User: The target is dephospho-CoA kinase from Thermotoga maritima.

Target sequence: MVIGVTGKIGTGKSTVCEILKNKYGAHVVNVDRIGHEVLEEVKEKLVELFGGSVLEDGKVNRKKLAGIVFESRENLKKLELLVHPLMKKRVQEIINKTSGLIVIEAALLKRMGLDQLCDHVITVVASRETILKRNREADRRLKFQEDIVPQGIVVANNSTLEDLEKKVEEVMKLVWEKRE

Starting binder: QLSAADFKSNKELFEAFEENLREMAEELYEEGDFEELADFILTAFTVVRLLFGGDPDEEEAYQAIYDAVEEFIQ

The predicted pose of the binder on its target:
């Protein structure tokens, strides 16, 4: 079984992933670490696209790369299009080699197409901030808010760790017991 | 152009990012390219996640994007 865990930075999705790891034996795939590994794998292509200044001591300097790609929309897009397909391929390879419960931890799960690899998705939210954003549906000029809308099963992290653990347990009774 | 070793904080780096991002977002907004504006904002978040995800300064990087685009996303 593959569960995607997503949510904005600071909502506590890493805490949900730790609960799944410690209580259910999940193998957690951290997509940020994969991204950094992919950047090193394609460093020669990065030099071709953005120049030699993106390397420091033969390794990718992510802050120098940031300084270059945030100068133009074209550079941002070139980097995204280079790296995301390779990251998705790496995640699929891990899924194919790993048995049991797999958790994909990614802030931008749907944008990267990683949701297509999941049997279930858990979205971790901070309730006040998310509720306000959801209630602004009439502003169609800001369609990018649709990509912020939670997908799958929503888990609110507004209280104690114990409360969060209970919510994760309820989700796992629903999705894990039905699979087995 | 920018070097993390030269900043006492990442504040100056992210202020420069914010200004660039705001200028790019404003151009798309004024042209009426709202689908392209949405794609641009998501690309910016995606790239910030790729480059700063898991780092101590990732929150500042996300804040720079929010600050750059908030007047276009009411």
């Amino acid at each position: 079984m593959v569960i995607g865990v997503t949510g904005k930075i600071g909502t506590g999705k890493s805490t949900v992933c730790e609960i799944l790891k410690n209580k259910y034996g999940a193998h957690v795939v951290n997509v940020d670490r994969i991204g950094h590994e992919v950047l090193e794998e394609v460093k020669e292509k990065l030099v071709e696209l953005f120049g030699g200044s993106v390397l420091e001591d033969g390794k990718v300097n992510r802050k120098k790369l940031a300084g270059i790609v945030f100068e133009s929309r074209e550079n941002l897009k070139k980097l995204e299009l280079l790296v995301h397909p390779l990251m998705k391929k790496r995640v699929q390879e891990i899924i194919n080699k790993t048995s049991g419960l797999i958790v994909i931890e990614a802030a931008l799960l749907k944008r990267m197409g990683l949701d297509q690899l999941c049997d279930h998705v858990i979205t971790v939210v901070a309730s006040r901030e998310t509720i306000l954003k959801r209630n602004r549906e009439a502003d169609r000029r800001l369609k990018f808010q649709e990509d912020i809308v939670p997908q799958g099963i929503v888990v609110a992290n507004n209280s104690t760790l114990e409360d969060l653990e209970k919510k994760v347990e309820e989700v796992m009774k629903l999705v894990w017991e039905k699979r087995e | 152009q920018l070097s993390a070793a030269d900043f006492k904080s990442n504040k100056e780096l992210f202020e420069a990012f914010e200004e660039n991002l705001r200028e790019m977002a404003e151009e798309l907004y004024e042209e009426g390219d709202f689908e392209e504006l949405a794609d641009f904002i998501l690309t910016a978040f995606t790239v910030v996640r790729l480059l700063f995800g898991g780092d101590p300064d990732e929150e500042e990087a996300y804040q720079a994007i929010y600050d750059a685009v908030e007047e276009f996303i009411q």

Reply: All structures and binding effects here are computed predictions, not measurements.

User: True or false: Q1→R, L21→F and Y66→E would boost the binder's predicted affinity.

Reply: False; predicted affinity drops, so the starting design remains the parent. Binder F21 keeps the contact with target F70 and adds L76, R1 makes no lasting contact, and E66 only grazes target K8. These contacts don't explain the loss.

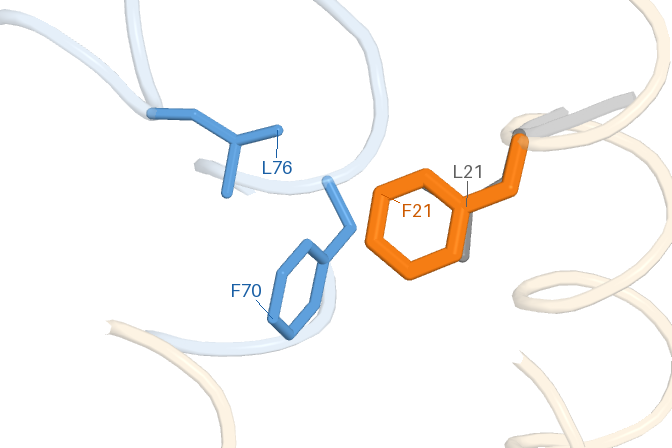
L21→F beside target F70 and L76, with the old side chain gray, the new one orange and target residues blue. Dashes in these pictures mark polar contacts in a single prediction; the text goes by what most predictions agree on, which may be fewer bonds.

User: True or false: A38→E with T46→S weakens predicted binding.

Reply: False; it is predicted to strengthen, and this design becomes the parent. Binder T46 rests against target H84 and L108, whereas S46 hydrogen-bonds to target E80. A smaller hydroxyl side chain may suit that spot, though E38 could contribute without a steady contact.

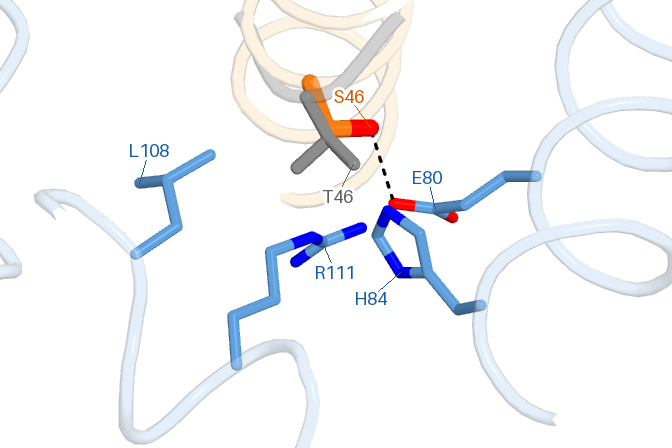
T46→S among target E80, H84, L108 and R111.

User: Does the L2→T, F52→Y variant retain less predicted affinity than the parent?

Reply: No, predicted affinity is about the same, and the parent stays. Either ring at binder position 52 lies against target A66. Binder position 2 trades target G67 for a glancing contact with E71.

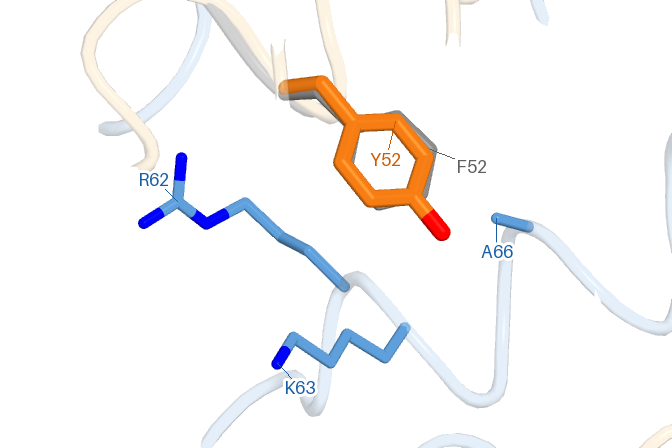
F52→Y near target R62, K63 and A66.

User: Do F52→V and Y62→D strengthen modelled binding?

Reply: No, modelled binding weakens, so neither is kept. Binder position 52 loses target A66, position 62 loses target R141, and the binder shifts its placement. The shorter side chains probably cannot cover those surfaces.

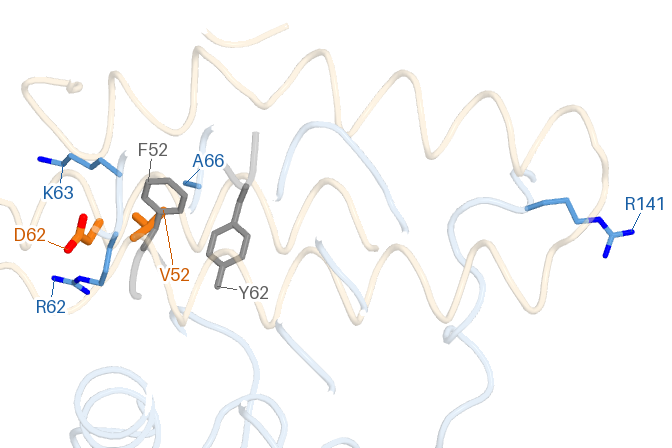
F52→V and Y62→D with target R62, K63, A66 and R141.

User: True or false: F17→M, D39→E and F45→R would raise expected affinity.

Reply: True, expected affinity rises, and all three carry forward. Binder M17 still meets target F70, and E39 keeps the salt bridges to target K77 and R111, despite nearing the like-charged E80. Binder R45 preserves contact with target F144 and adds Q145. No single mutation can take the credit.

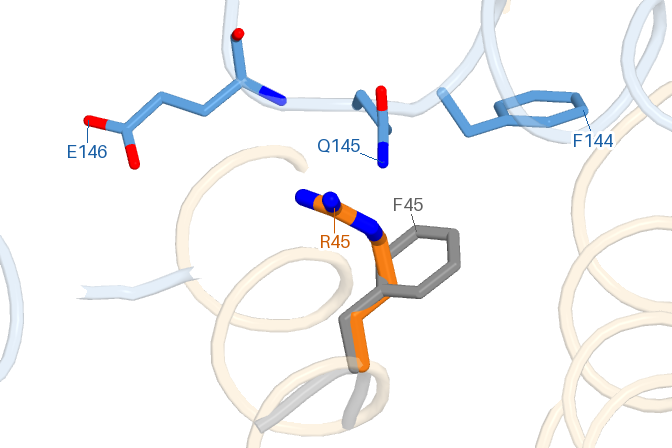
F45→R beside target F144, Q145 and E146.

User: True or false: R49→Q with Y62→L makes a weaker binder in the predictions.

Reply: False; predicted binding is stronger, making this the parent. Binder R49 forms a salt bridge with target D32 but sits near the positive R141. Q49 hydrogen-bonds to target D32 and nestles against A107 and L108, plausibly easing repulsion. Binder position 62 moves from target R141 to I9, a natural hydrophobic partner for leucine.

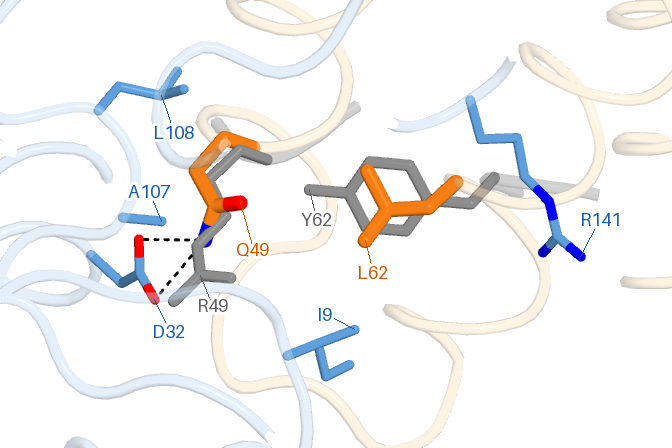
R49→Q and Y62→L with target I9, D32, A107, L108 and R141.

User: Does the D55→Q, D57→E design hold less computed affinity than the parent?

Reply: Yes, computed affinity is lower, and the parent stands. Binder position 55 gives up its salt bridge to target R62, and position 57 loses a faint contact with target K63. Either change could matter.

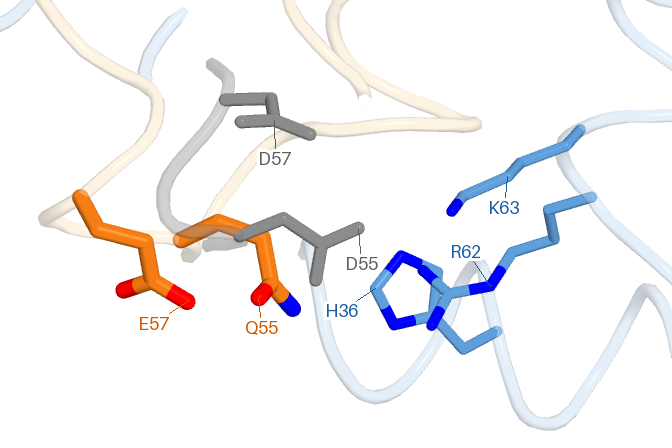
D55→Q and D57→E near target H36, R62 and K63.

User: Do L2→Q and L42→E strengthen predicted binding?

Reply: No, predicted binding stays about level, and neither is adopted. Binder Q2 meets target E56. Binder E42 adds a salt bridge to its existing partner, target R111, but approaches the acidic D147, so attraction and repulsion may cancel.

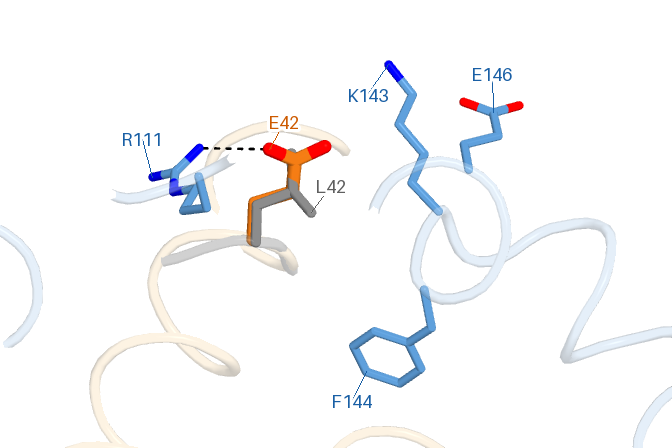
L42→E with target R111, K143, F144 and E146.

User: True or false: M17→Y with Y66→Q would boost modelled affinity.

Reply: False; modelled affinity falls sharply, and both are dropped. Binder Y17 keeps target F70 and adds A66 and a hydrogen bond to the K63 backbone, but binder N20 and V47 lose target F70, suggesting disturbed packing. Binder position 66 also leaves target R141 and merely brushes I9.

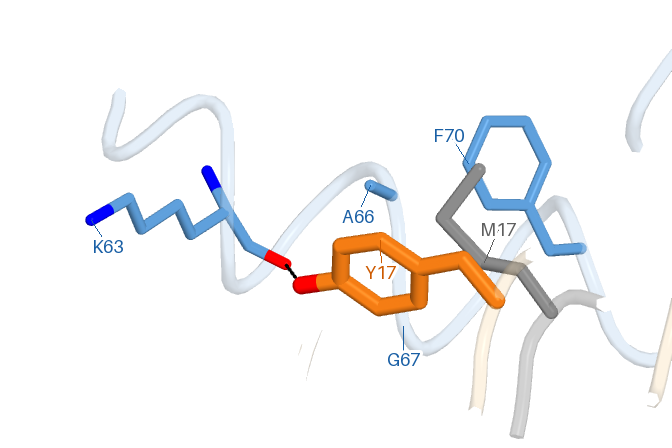
M17→Y beside target K63, A66, G67 and F70.

User: True or false: L2→P with V69→T weakens expected binding.

Reply: False; expected binding barely shifts, and the parent remains. Binder position 2 skims target E71 either way, and binder position 69 has no stable partner on the target.

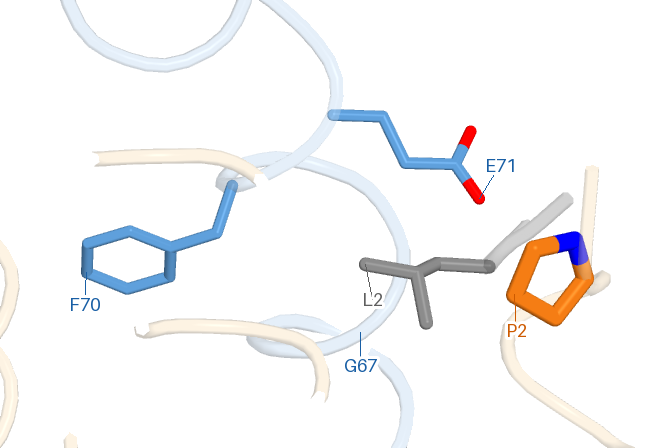
L2→P near target G67, F70 and E71.

User: Does the E36→Y, E39→Q variant retain less predicted affinity?

Reply: Yes, it is predicted to retain far less and is set aside. Binder position 39 exchanges salt bridges with target K77 and R111 for a hydrogen bond to R111. Binder position 36 loses only a light touch on target R73, so the missing bridges seem the likelier cause.

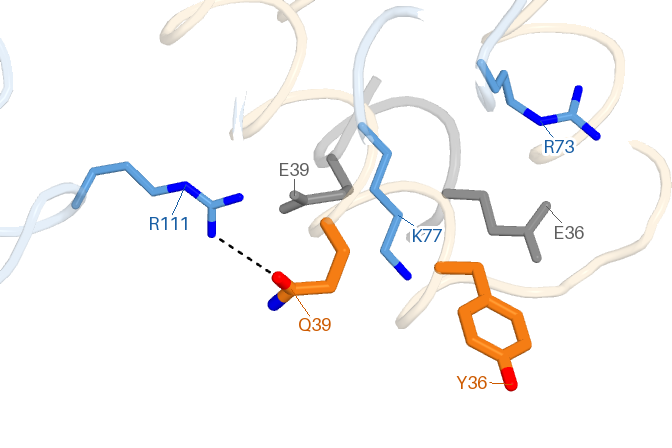
E39→Q and E36→Y with target R73, K77 and R111.

User: Do T43→D and D55→W tighten computed binding?

Reply: No, computed binding is about the same, so the parent stays. Binder D43 gains salt bridges to target K77 and R111, but loses threonine's packing on L76 and faces E80 with a like charge instead of a hydrogen bond. Binder W55 replaces the salt bridge to target R62 with packing there and on H36, which it also hydrogen-bonds. These trades may balance.

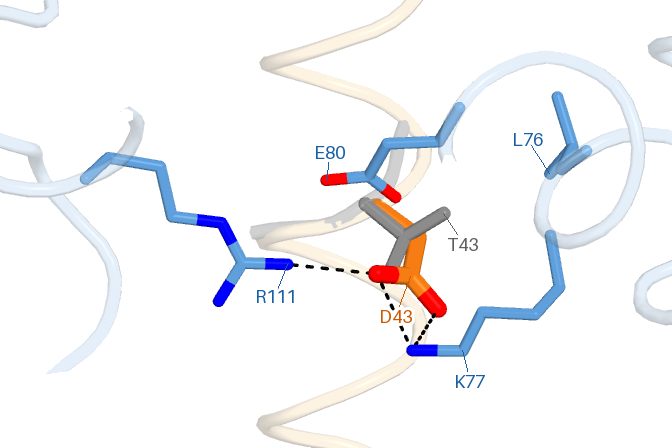
T43→D among target L76, K77, E80 and R111.

User: True or false: A44→F with L50→W would increase predicted affinity.

Reply: False; predicted affinity plunges, and neither is kept. Binder F44 presses on target F70 and L76, which alanine hardly reaches. Binder W50 keeps leucine's neighbours, target G35, L39, L79 and V83, and adds D32, H84 and M87. Yet binder N20 and L21 lose target F70, so the bulk may displace the first helix.

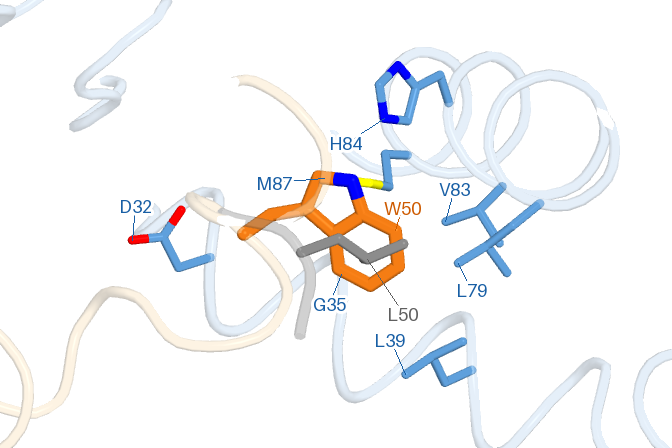
L50→W among target D32, G35, L39, L79, V83, H84 and M87.

User: True or false: S3→K, M17→K and S46→W weaken modelled binding.

Reply: True, modelled binding is much weaker, and the parent stands. Binder W46 spreads across target V83, H84, M87 and M112 but forfeits the parent serine's hydrogen bonds to target E80 and R111. Binder K17 brings charge beside target F70, while K3 has no steady partner. Crowding or misplaced charge could be responsible.

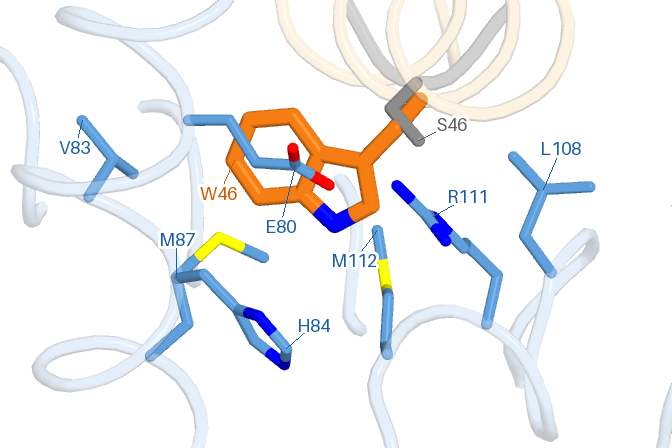
S46→W among target E80, V83, H84, M87, L108, R111 and M112.

User: Does the L2→Q, M24→Q design keep less expected affinity than the parent?

Reply: Yes, expected affinity is far lower, so it is discarded. Binder M24 lies along target E71, S72 and R73; Q24 packs only against S72, though it hydrogen-bonds to the target backbone at F70 and R73. Since L2→Q is tolerated alongside L42→E, lost methionine packing is the likelier explanation.

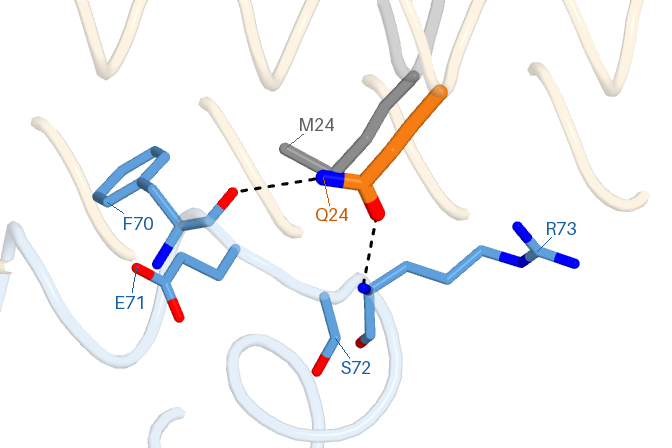
M24→Q beside target F70, E71, S72 and R73.

User: Do S3→R and D55→Q strengthen predicted binding?

Reply: No, predicted binding hardly changes, and the parent remains. Binder R3 hydrogen-bonds to target S53, while Q55 leans on target H36 instead of pairing with R62. That salt bridge therefore looks replaceable in some settings.

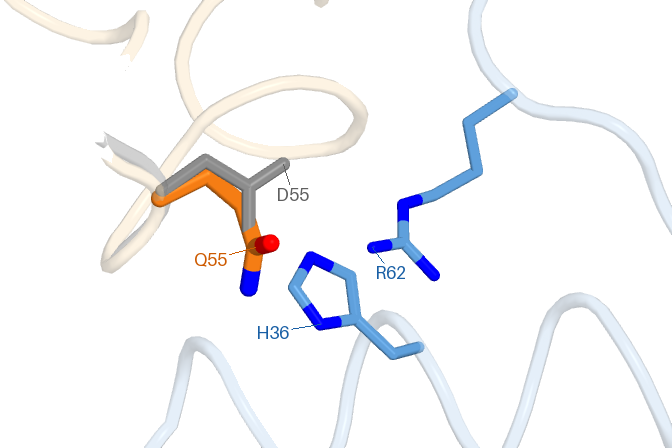
D55→Q near target H36 and R62.

User: True or false: N10→S, L42→E and I73→T would boost computed affinity.

Reply: False; computed affinity declines, and none is kept. Binder S10 preserves the hydrogen bond to target K63, and E42 touches target R111, this time without a salt bridge. Binder T73 loses isoleucine's hydrophobic contact with target F144, a plausible cost, though not an isolated one.

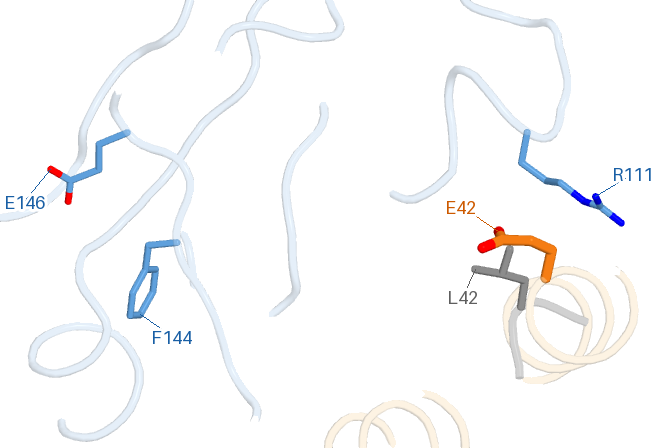
L42→E with target R111, F144 and E146.

User: Which design comes out best, and what does this target want?

Reply: The best carries F17→M, A38→E, D39→E, F45→R, T46→S, R49→Q and Y62→L, and is predicted to bind far better than the start.

Final binder: QLSAADFKSNKELFEAMEENLREMAEELYEEGDFEELEEFILTARSVVQLLFGGDPDEEEALQAIYDAVEEFIQ

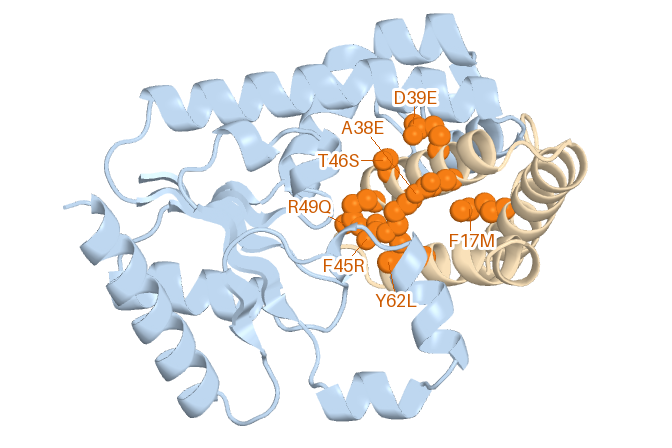
The final complex, with the target pale blue, the binder pale orange and mutated side chains as orange spheres.

The predictions favor an interface centred on the binder's second helix. It offers an acid at 39 for target K77 and R111, a small hydroxyl at 46 for target E80, and a neutral amide at 49 for target D32. Its L50 and L51 supply aliphatic packing around target L79.

They also favor nonpolar support: binder M17, L21, V47 and V48 around target F70, M24 along target E71 to R73, a ring at 52 on target A66, L62 on target I9, and I73 on target F144. Binder position 2 is comparatively tolerant.

Because the mutations come in groups, these preferences are inferences. The predictions argue against neutralizing binder position 39, making 17 or 24 polar, or placing large rings at 44, 46 or 50, even when those rings touch more of the target.